Editing a minibinder against ribosomal protein bS16

The target was small ribosomal subunit protein bS16: MVKIRLTRGGAKKRPFYHIIVTDVRSARDGRNIERLGYYNPVAQGAEPRVVLDVARVDHWVGQGAQLTDKVRNLYREASKSQAAAA

The starting binder had 91 residues: PPFSPEQLRRKAEALAKAAEKYNPKKARAAAKDIKERGLTPDELESFLFYIAFTLIPDEEVREAAREYQRYKDDPELADRIFERILRLANQ

The two are predicted to dock like this:
Amino acid sequence: MVKIRLTRGGAKKRPFYHIIVTDVRSARDGRNIERLGYYNPVAQGAEPRVVLDVARVDHWVGQGAQLTDKVRNLYREASKSQAAAA
Amino acid sequence: PPFSPEQLRRKAEALAKAAEKYNPKKARAAAKDIKERGLTPDELESFLFYIAFTLIPDEEVREAAREYQRYKDDPELADRIFERILRLANQ
């Protein structure tokens, strides 16, 4: 079973998250199948709050991947904001 | 060896410059943010994805950005992929 979730990355003093695809049956903490994007909860100015490879998320959702509630909200946000660039 | 802070900044600036012809307002705003904050390796990856998936309407650029992410732990290969991204974006 595949899950799309956030994992903490970046500098230890500045919150920054990776949006990753994981196999929930993995024995290792956060074994990353694929990195789909990034989330910056403290984004300022022109910084993007969420950046997501929406096409790859669409693919995994079509394969039955489970999204955490936070990822689902970020996916919705990114799909809306990135549609104008497509 | 990993990219130095100066290398990370210059790569981010090159990306913003390449995006300028596609979206000058957002590209210039992003470039200003780089100078004010500095970058970590993860932040360069995020910035690359931002440029590739929101500012540059080019699927070859997007695929190359995915390649960079896959091979980022090999600095020489990552650097070559990054240069390919810039060439594609600047065509």

The site centred on target strand residues Arg35 to Tyr38 and Val51, bordered by loops carrying Arg14, Phe16, Gln44 to Pro48, and Asp53. The binder laid its third helix across this surface, with its second and fourth helices at the edges. All structures and binding outcomes here were computed, and none was measured. Each variant was made from the best design so far, called the parent, and its edits were kept only if it became the new parent.

The first variant combined Ala30Ser, Arg37Tyr and Thr54Ser. Predicted affinity rose sharply, and it became the parent. Binder Arg37 had formed a salt bridge with target Glu47 but sat near the positive target Arg14, whereas tyrosine only grazed target Gln44 and Gly45. Binder position 30 remained peripheral, and position 54 lost its contact with target Gln82. Meanwhile, binder Phe47 settled against target Ala46. Less repulsion and altered packing may have helped, but no single edit can be credited.

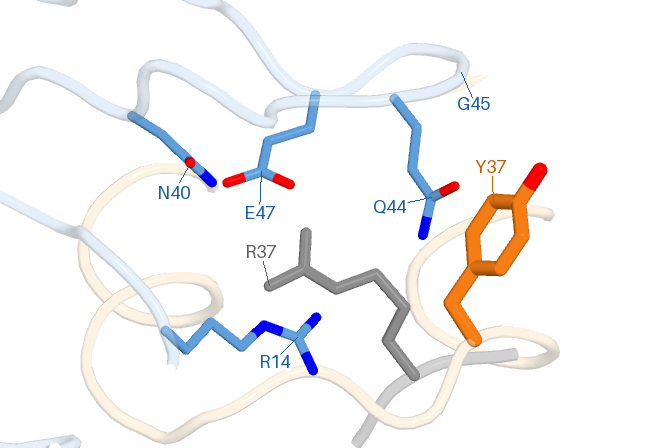
Arg37Tyr, with the old side chain in gray, the new one in orange, and target residues including Arg14, Gln44 and Glu47 in blue. Throughout, dashed lines are the polar contacts of just the one model drawn; a bond that most other predictions lack is treated as absent in the text.

With Ala29Ser, Phe47Asn and Phe53Tyr, computed binding went down steeply, and the binder could not be placed reliably. In the parent, binder Phe47 covered target Ala46, Glu47 and Pro48, while binder Phe53 rested on target Asp53. A small polar asparagine would poorly replace a ring against that loop, although the other edits may have contributed.

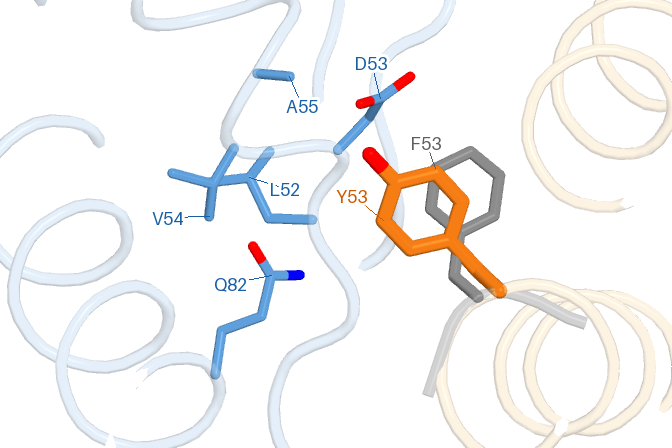
Phe53Tyr laid onto the parent's pose, near target Asp53, Ala55 and Gln82.

Asn23Gln left predicted binding essentially unchanged. Neither amide made a lasting contact with the target from this binder loop, so an extra methylene presumably had little to affect.

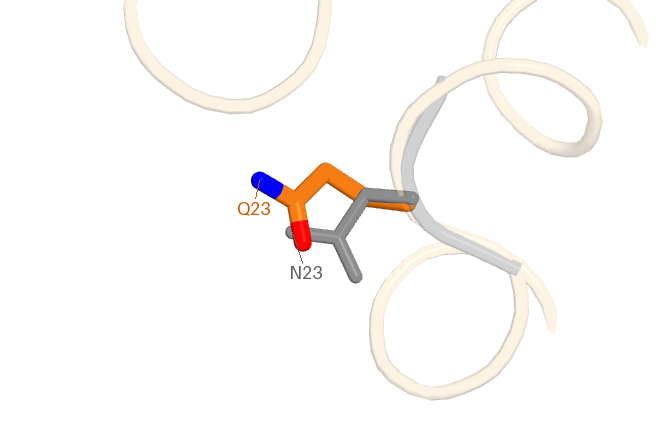
Asn23Gln, with no target residue near enough to draw.

The pair Thr40Ser and Gln69Ile underperformed in silico. Binder Thr40, in a loop, had leaned on target Arg14, and serine did not. Binder Gln69, on helix 4, had packed against and hydrogen bonded to target Tyr38. An isoleucine side chain cannot make that bond, and it only brushed target Arg35. Binder Lys72 also lost its bond to target Tyr38. Either edit could explain the decline.

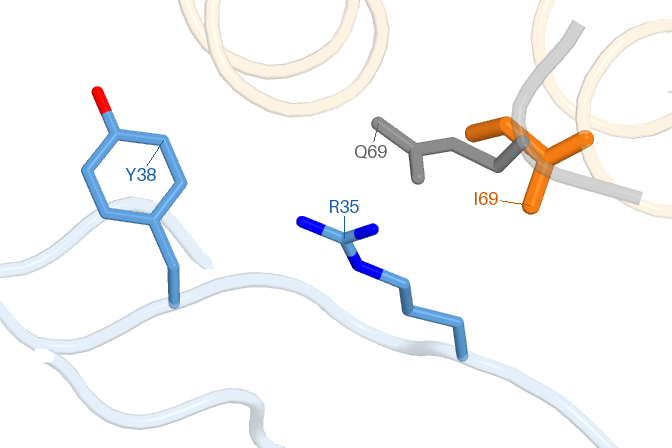
Gln69Ile beside target Arg35 and Tyr38.

Tyr37Arg, Phe49Gln and Phe53Pro together made predicted binding much weaker, leaving no dependable pose. Binder Phe49 had spanned target Leu36, Gly37, Tyr38, Val51 and Asp53, at the heart of the site. Glutamine would give up that broad nonpolar cover, and proline would probably distort helix 3. The effect of arginine could not be separated from these.

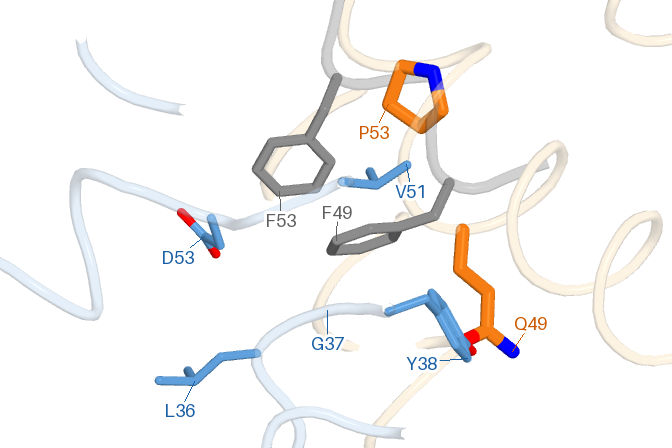
Phe49Gln and Phe53Pro overlaid on the parent's pose, with target Leu36, Tyr38, Val51 and Asp53.

Reverting one earlier edit with Ser30Ala made no appreciable difference to predicted affinity, so serine stayed. Both side chains on helix 2 merely skimmed target Ala46. This suggests that Ala30Ser had contributed little to the first gain.

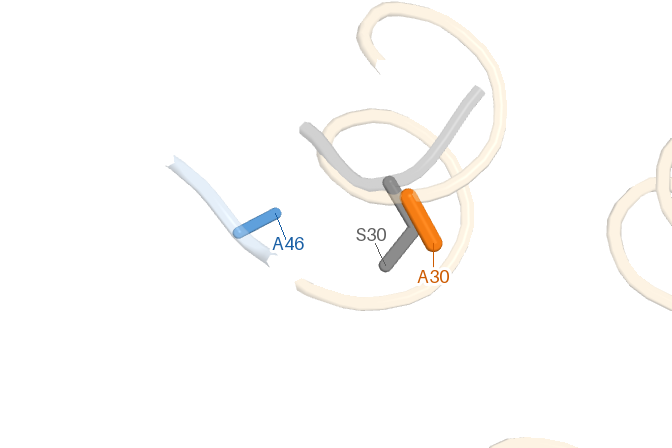
Ser30Ala next to target Ala46.

For Ser4Thr with Ser46Arg, predicted affinity fell drastically, and no convincing complex emerged. Binder Ser4 had no stable target contact, but binder Ser46, on helix 3, was tucked against target Phe16 and Tyr38. Forcing a long, charged side chain against those rings seems the likelier cause.

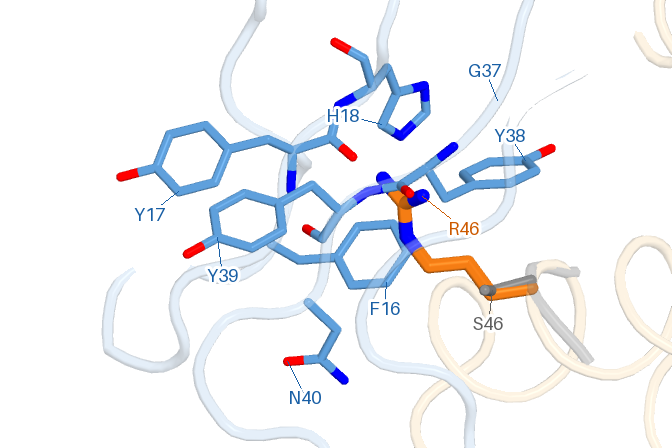
Ser46Arg placed on the parent's pose, among target Phe16, His18, Tyr38 and Asn40.

Gly38Thr with Ser46His performed about like the parent in silico and was not kept. Binder position 38 stayed at the fringe of target Arg14. Histidine preserved the contacts with target Phe16 and Tyr38, reached target Pro48 and Val51, and hydrogen bonded to target Glu47. However, binder Phe47 and Phe49 each lost some packing, which may have cancelled the benefit.

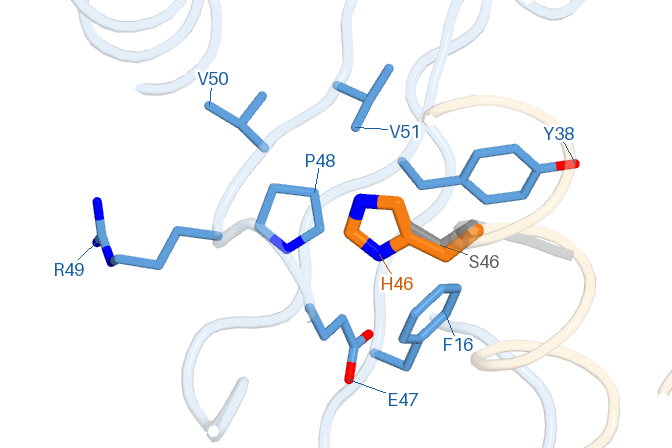
Ser46His with target Phe16, Tyr38, Glu47, Pro48 and Val51.

Glu43Gln improved predicted binding and was carried forward. On helix 3, the binder's glutamate had formed a salt bridge with target Arg14 while lying close to the negative target Glu47. Glutamine, similar in size but neutral, hydrogen bonded to that glutamate instead. Replacing repulsion with a hydrogen bond apparently outweighed losing both the salt bridge and binder Thr40's contact with target Arg14.

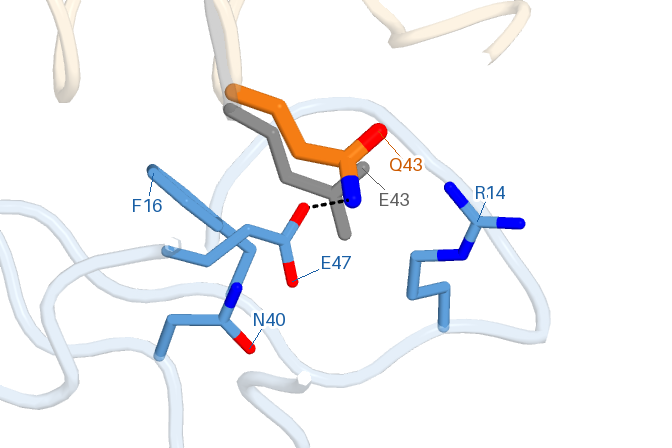
Glu43Gln near target Arg14, Phe16 and Glu47.

Computed binding dropped a long way with Asp33Ile. From helix 2, the aspartate had accepted a hydrogen bond from the backbone of target Ala46. Isoleucine still touched that residue but could not make the bond, and binder Phe47 lost its contact there too. The aspartate probably held the target loop where the ring could reach it.

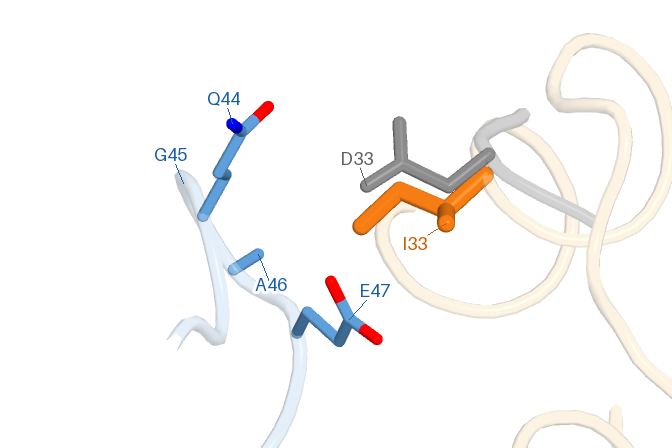
Asp33Ile beside the target loop from Gln44 to Glu47.

A variant carrying Ser46His, Phe47Leu and Tyr50Gln had greatly reduced predicted binding and no trustworthy placement. Binder Phe47 had covered target Ala46 to Pro48, and binder Tyr50 had lain on target Pro48 and Val51. Since histidine had been tolerated earlier, removing these two rings from helix 3 is the more plausible explanation.

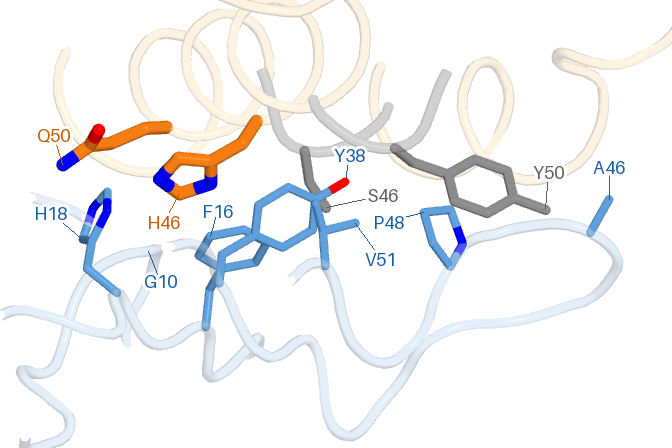
Ser46His and Tyr50Gln with target Phe16, Tyr38, Pro48 and Val51.

Phe53Asn plus Lys72Glu heavily underperformed the parent in silico. The glutamate turned a like-charge pairing with target Arg35 into a salt bridge, but the lysine's hydrogen bond to target Tyr38 disappeared, as did binder Asp73's bridge to target Arg35. Asparagine lost the ring's contact with target Asp53. The variant seems to have merely exchanged one salt bridge for another while shedding other contacts.

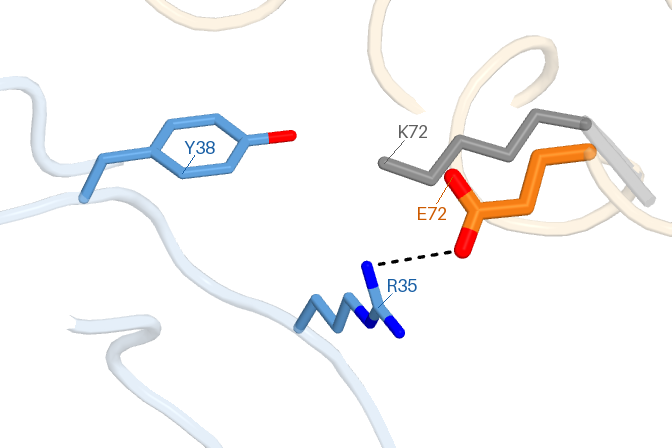
Lys72Glu with target Arg35 and Tyr38.

Tyr37Arg and Ser46Ala raised predicted affinity, and both passed into the new parent. Binder Tyr37 had no persistent contact by this stage, whereas arginine formed a salt bridge with target Glu47 and hydrogen bonded to the backbone of target Gln44. Alanine kept serine's contacts with target Phe16 and Tyr38, and a methyl group may suit those rings better than a hydroxyl. Either edit, or both, could account for the gain.

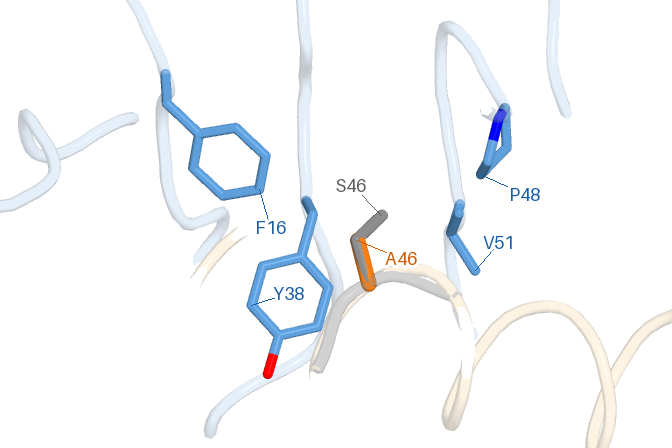
Ser46Ala with target Phe16, Tyr38, Pro48 and Val51.

Predicted binding was far weaker after Arg37Ala, Glu45Asp and Arg66Pro. Alanine gave up the links to target Gln44 and Glu47, the shorter aspartate scarcely reached target Tyr38, and proline removed a salt bridge to target Asp53 while probably straining helix 4. The binder shifted, and its Asp42 and Phe49 also lost contacts, so the damage was spread across the interface.

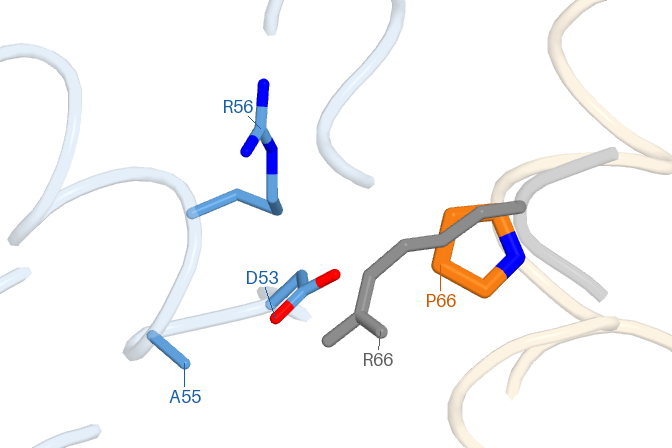
Arg66Pro near target Asp53, Ala55 and Arg56.

With Ala46Met in the binder, computed binding held level, and alanine was retained. Methionine extended beyond target Phe16 and Tyr38 to target Asn40, Pro48, Val50 and Val51. As with histidine, binder Phe47 and Phe49 lost some packing, suggesting that a larger residue here gained contacts at its neighbours' expense.

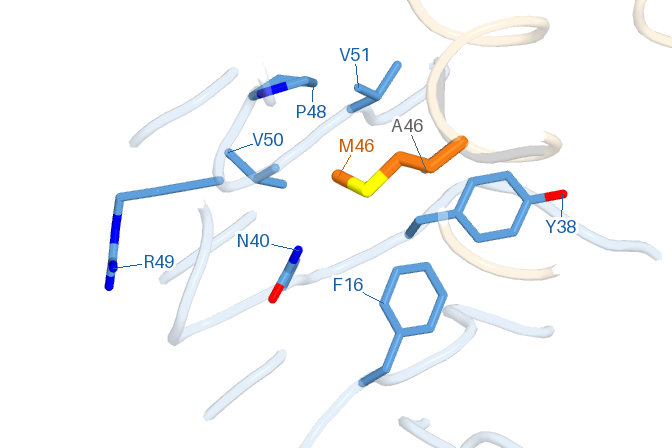
Ala46Met among target Phe16, Tyr38, Asn40, Pro48 and Val51.

Arg66His reduced predicted binding. The arginine had paired with target Asp53 and lain against target Arg56. Histidine kept the latter contact and hydrogen bonded to target Glu34 and Asp53. Because histidine is mostly neutral, those bonds probably could not replace a full salt bridge.

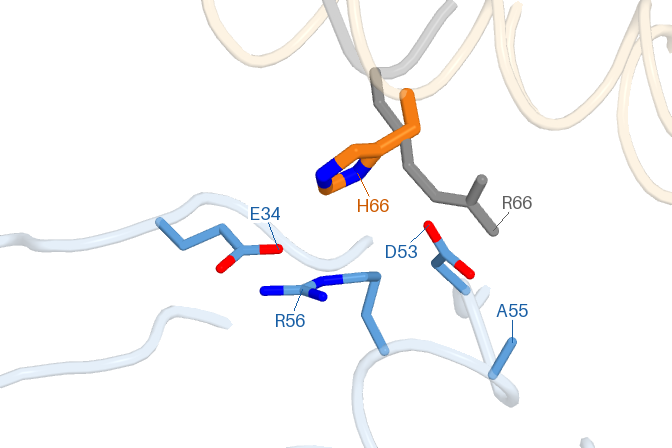
Arg66His with target Glu34, Asp53 and Arg56.

Combining Ala46Trp, Phe49Ile and Arg66Asp sent predicted affinity far down, with no credible bound arrangement. Tryptophan may have been too bulky beside target Phe16 and Tyr38, isoleucine would cover less of the strands than phenylalanine, and aspartate would face the like-charged target Asp53. Their shares of the loss are unknown.

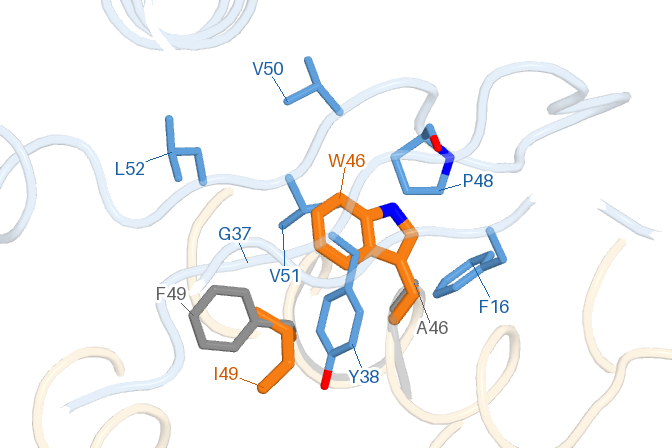
Ala46Trp and Phe49Ile superimposed on the parent's pose, near target Phe16, Tyr38 and Val51.

On its own, the binder edit Ala46Ile weakened predicted binding. Isoleucine touched target Phe16, Tyr38 and Pro48, but binder Asp42 lost its hydrogen bonds to target Gly10 and His18, and binder Glu45 came off target Tyr38. Since methionine was tolerated, branching close to the backbone is a likelier problem than size alone.

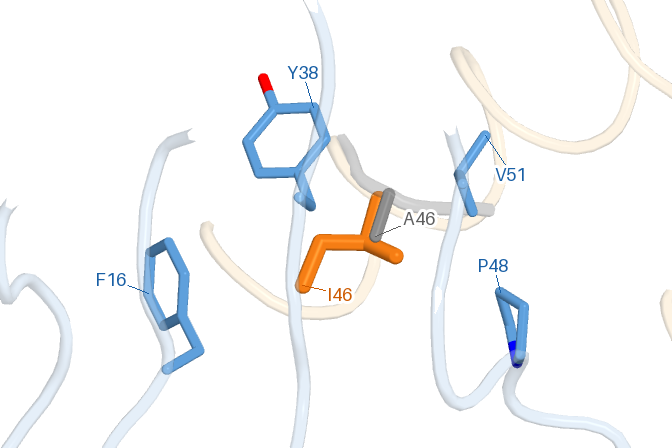
Ala46Ile against target Phe16, Tyr38 and Pro48.

The best design overall was the parent formed by Tyr37Arg and Ser46Ala. It differed from the start by Ala30Ser, Glu43Gln, Ser46Ala and Thr54Ser, with much stronger predicted binding and a confidently modelled interface.

Its sequence was: PPFSPEQLRRKAEALAKAAEKYNPKKARASAKDIKERGLTPDQLEAFLFYIAFSLIPDEEVREAAREYQRYKDDPELADRIFERILRLANQ

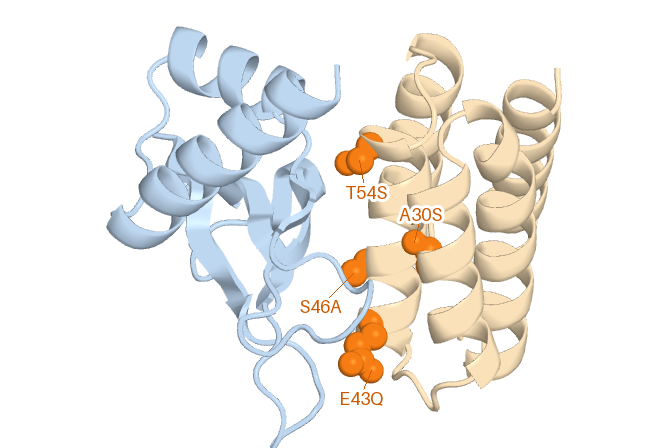
The final complex, with the target in pale blue, the binder in pale orange, and side chains changed from the start as orange spheres.

The predictions favored an aromatic face on binder helix 3, with Phe49 over the target strands, Phe47 and Tyr50 around target Pro48, and Phe53 against target Asp53. These rings were only changed alongside other edits, so their individual importance remains inferred. At binder position 46, alanine was enough against target Phe16 and Tyr38. Methionine and histidine offered no gain, isoleucine hurt, and variants containing arginine or tryptophan fared badly.

Around that face, the predictions favored specific polar partners: binder Asp33 for the backbone of target Ala46, neutral Gln43 and possibly Arg37 for target Glu47, and positive Arg66 for target Asp53. The best model also kept binder Asp42 bonded to target Gly10 and His18, and binder Gln69 and Lys72 bonded to target Tyr38. The predictions argued against placing an acid beside target Glu47, replacing hydrogen-bonding side chains with nonpolar ones, stripping out the rings, or putting proline in the interface helices.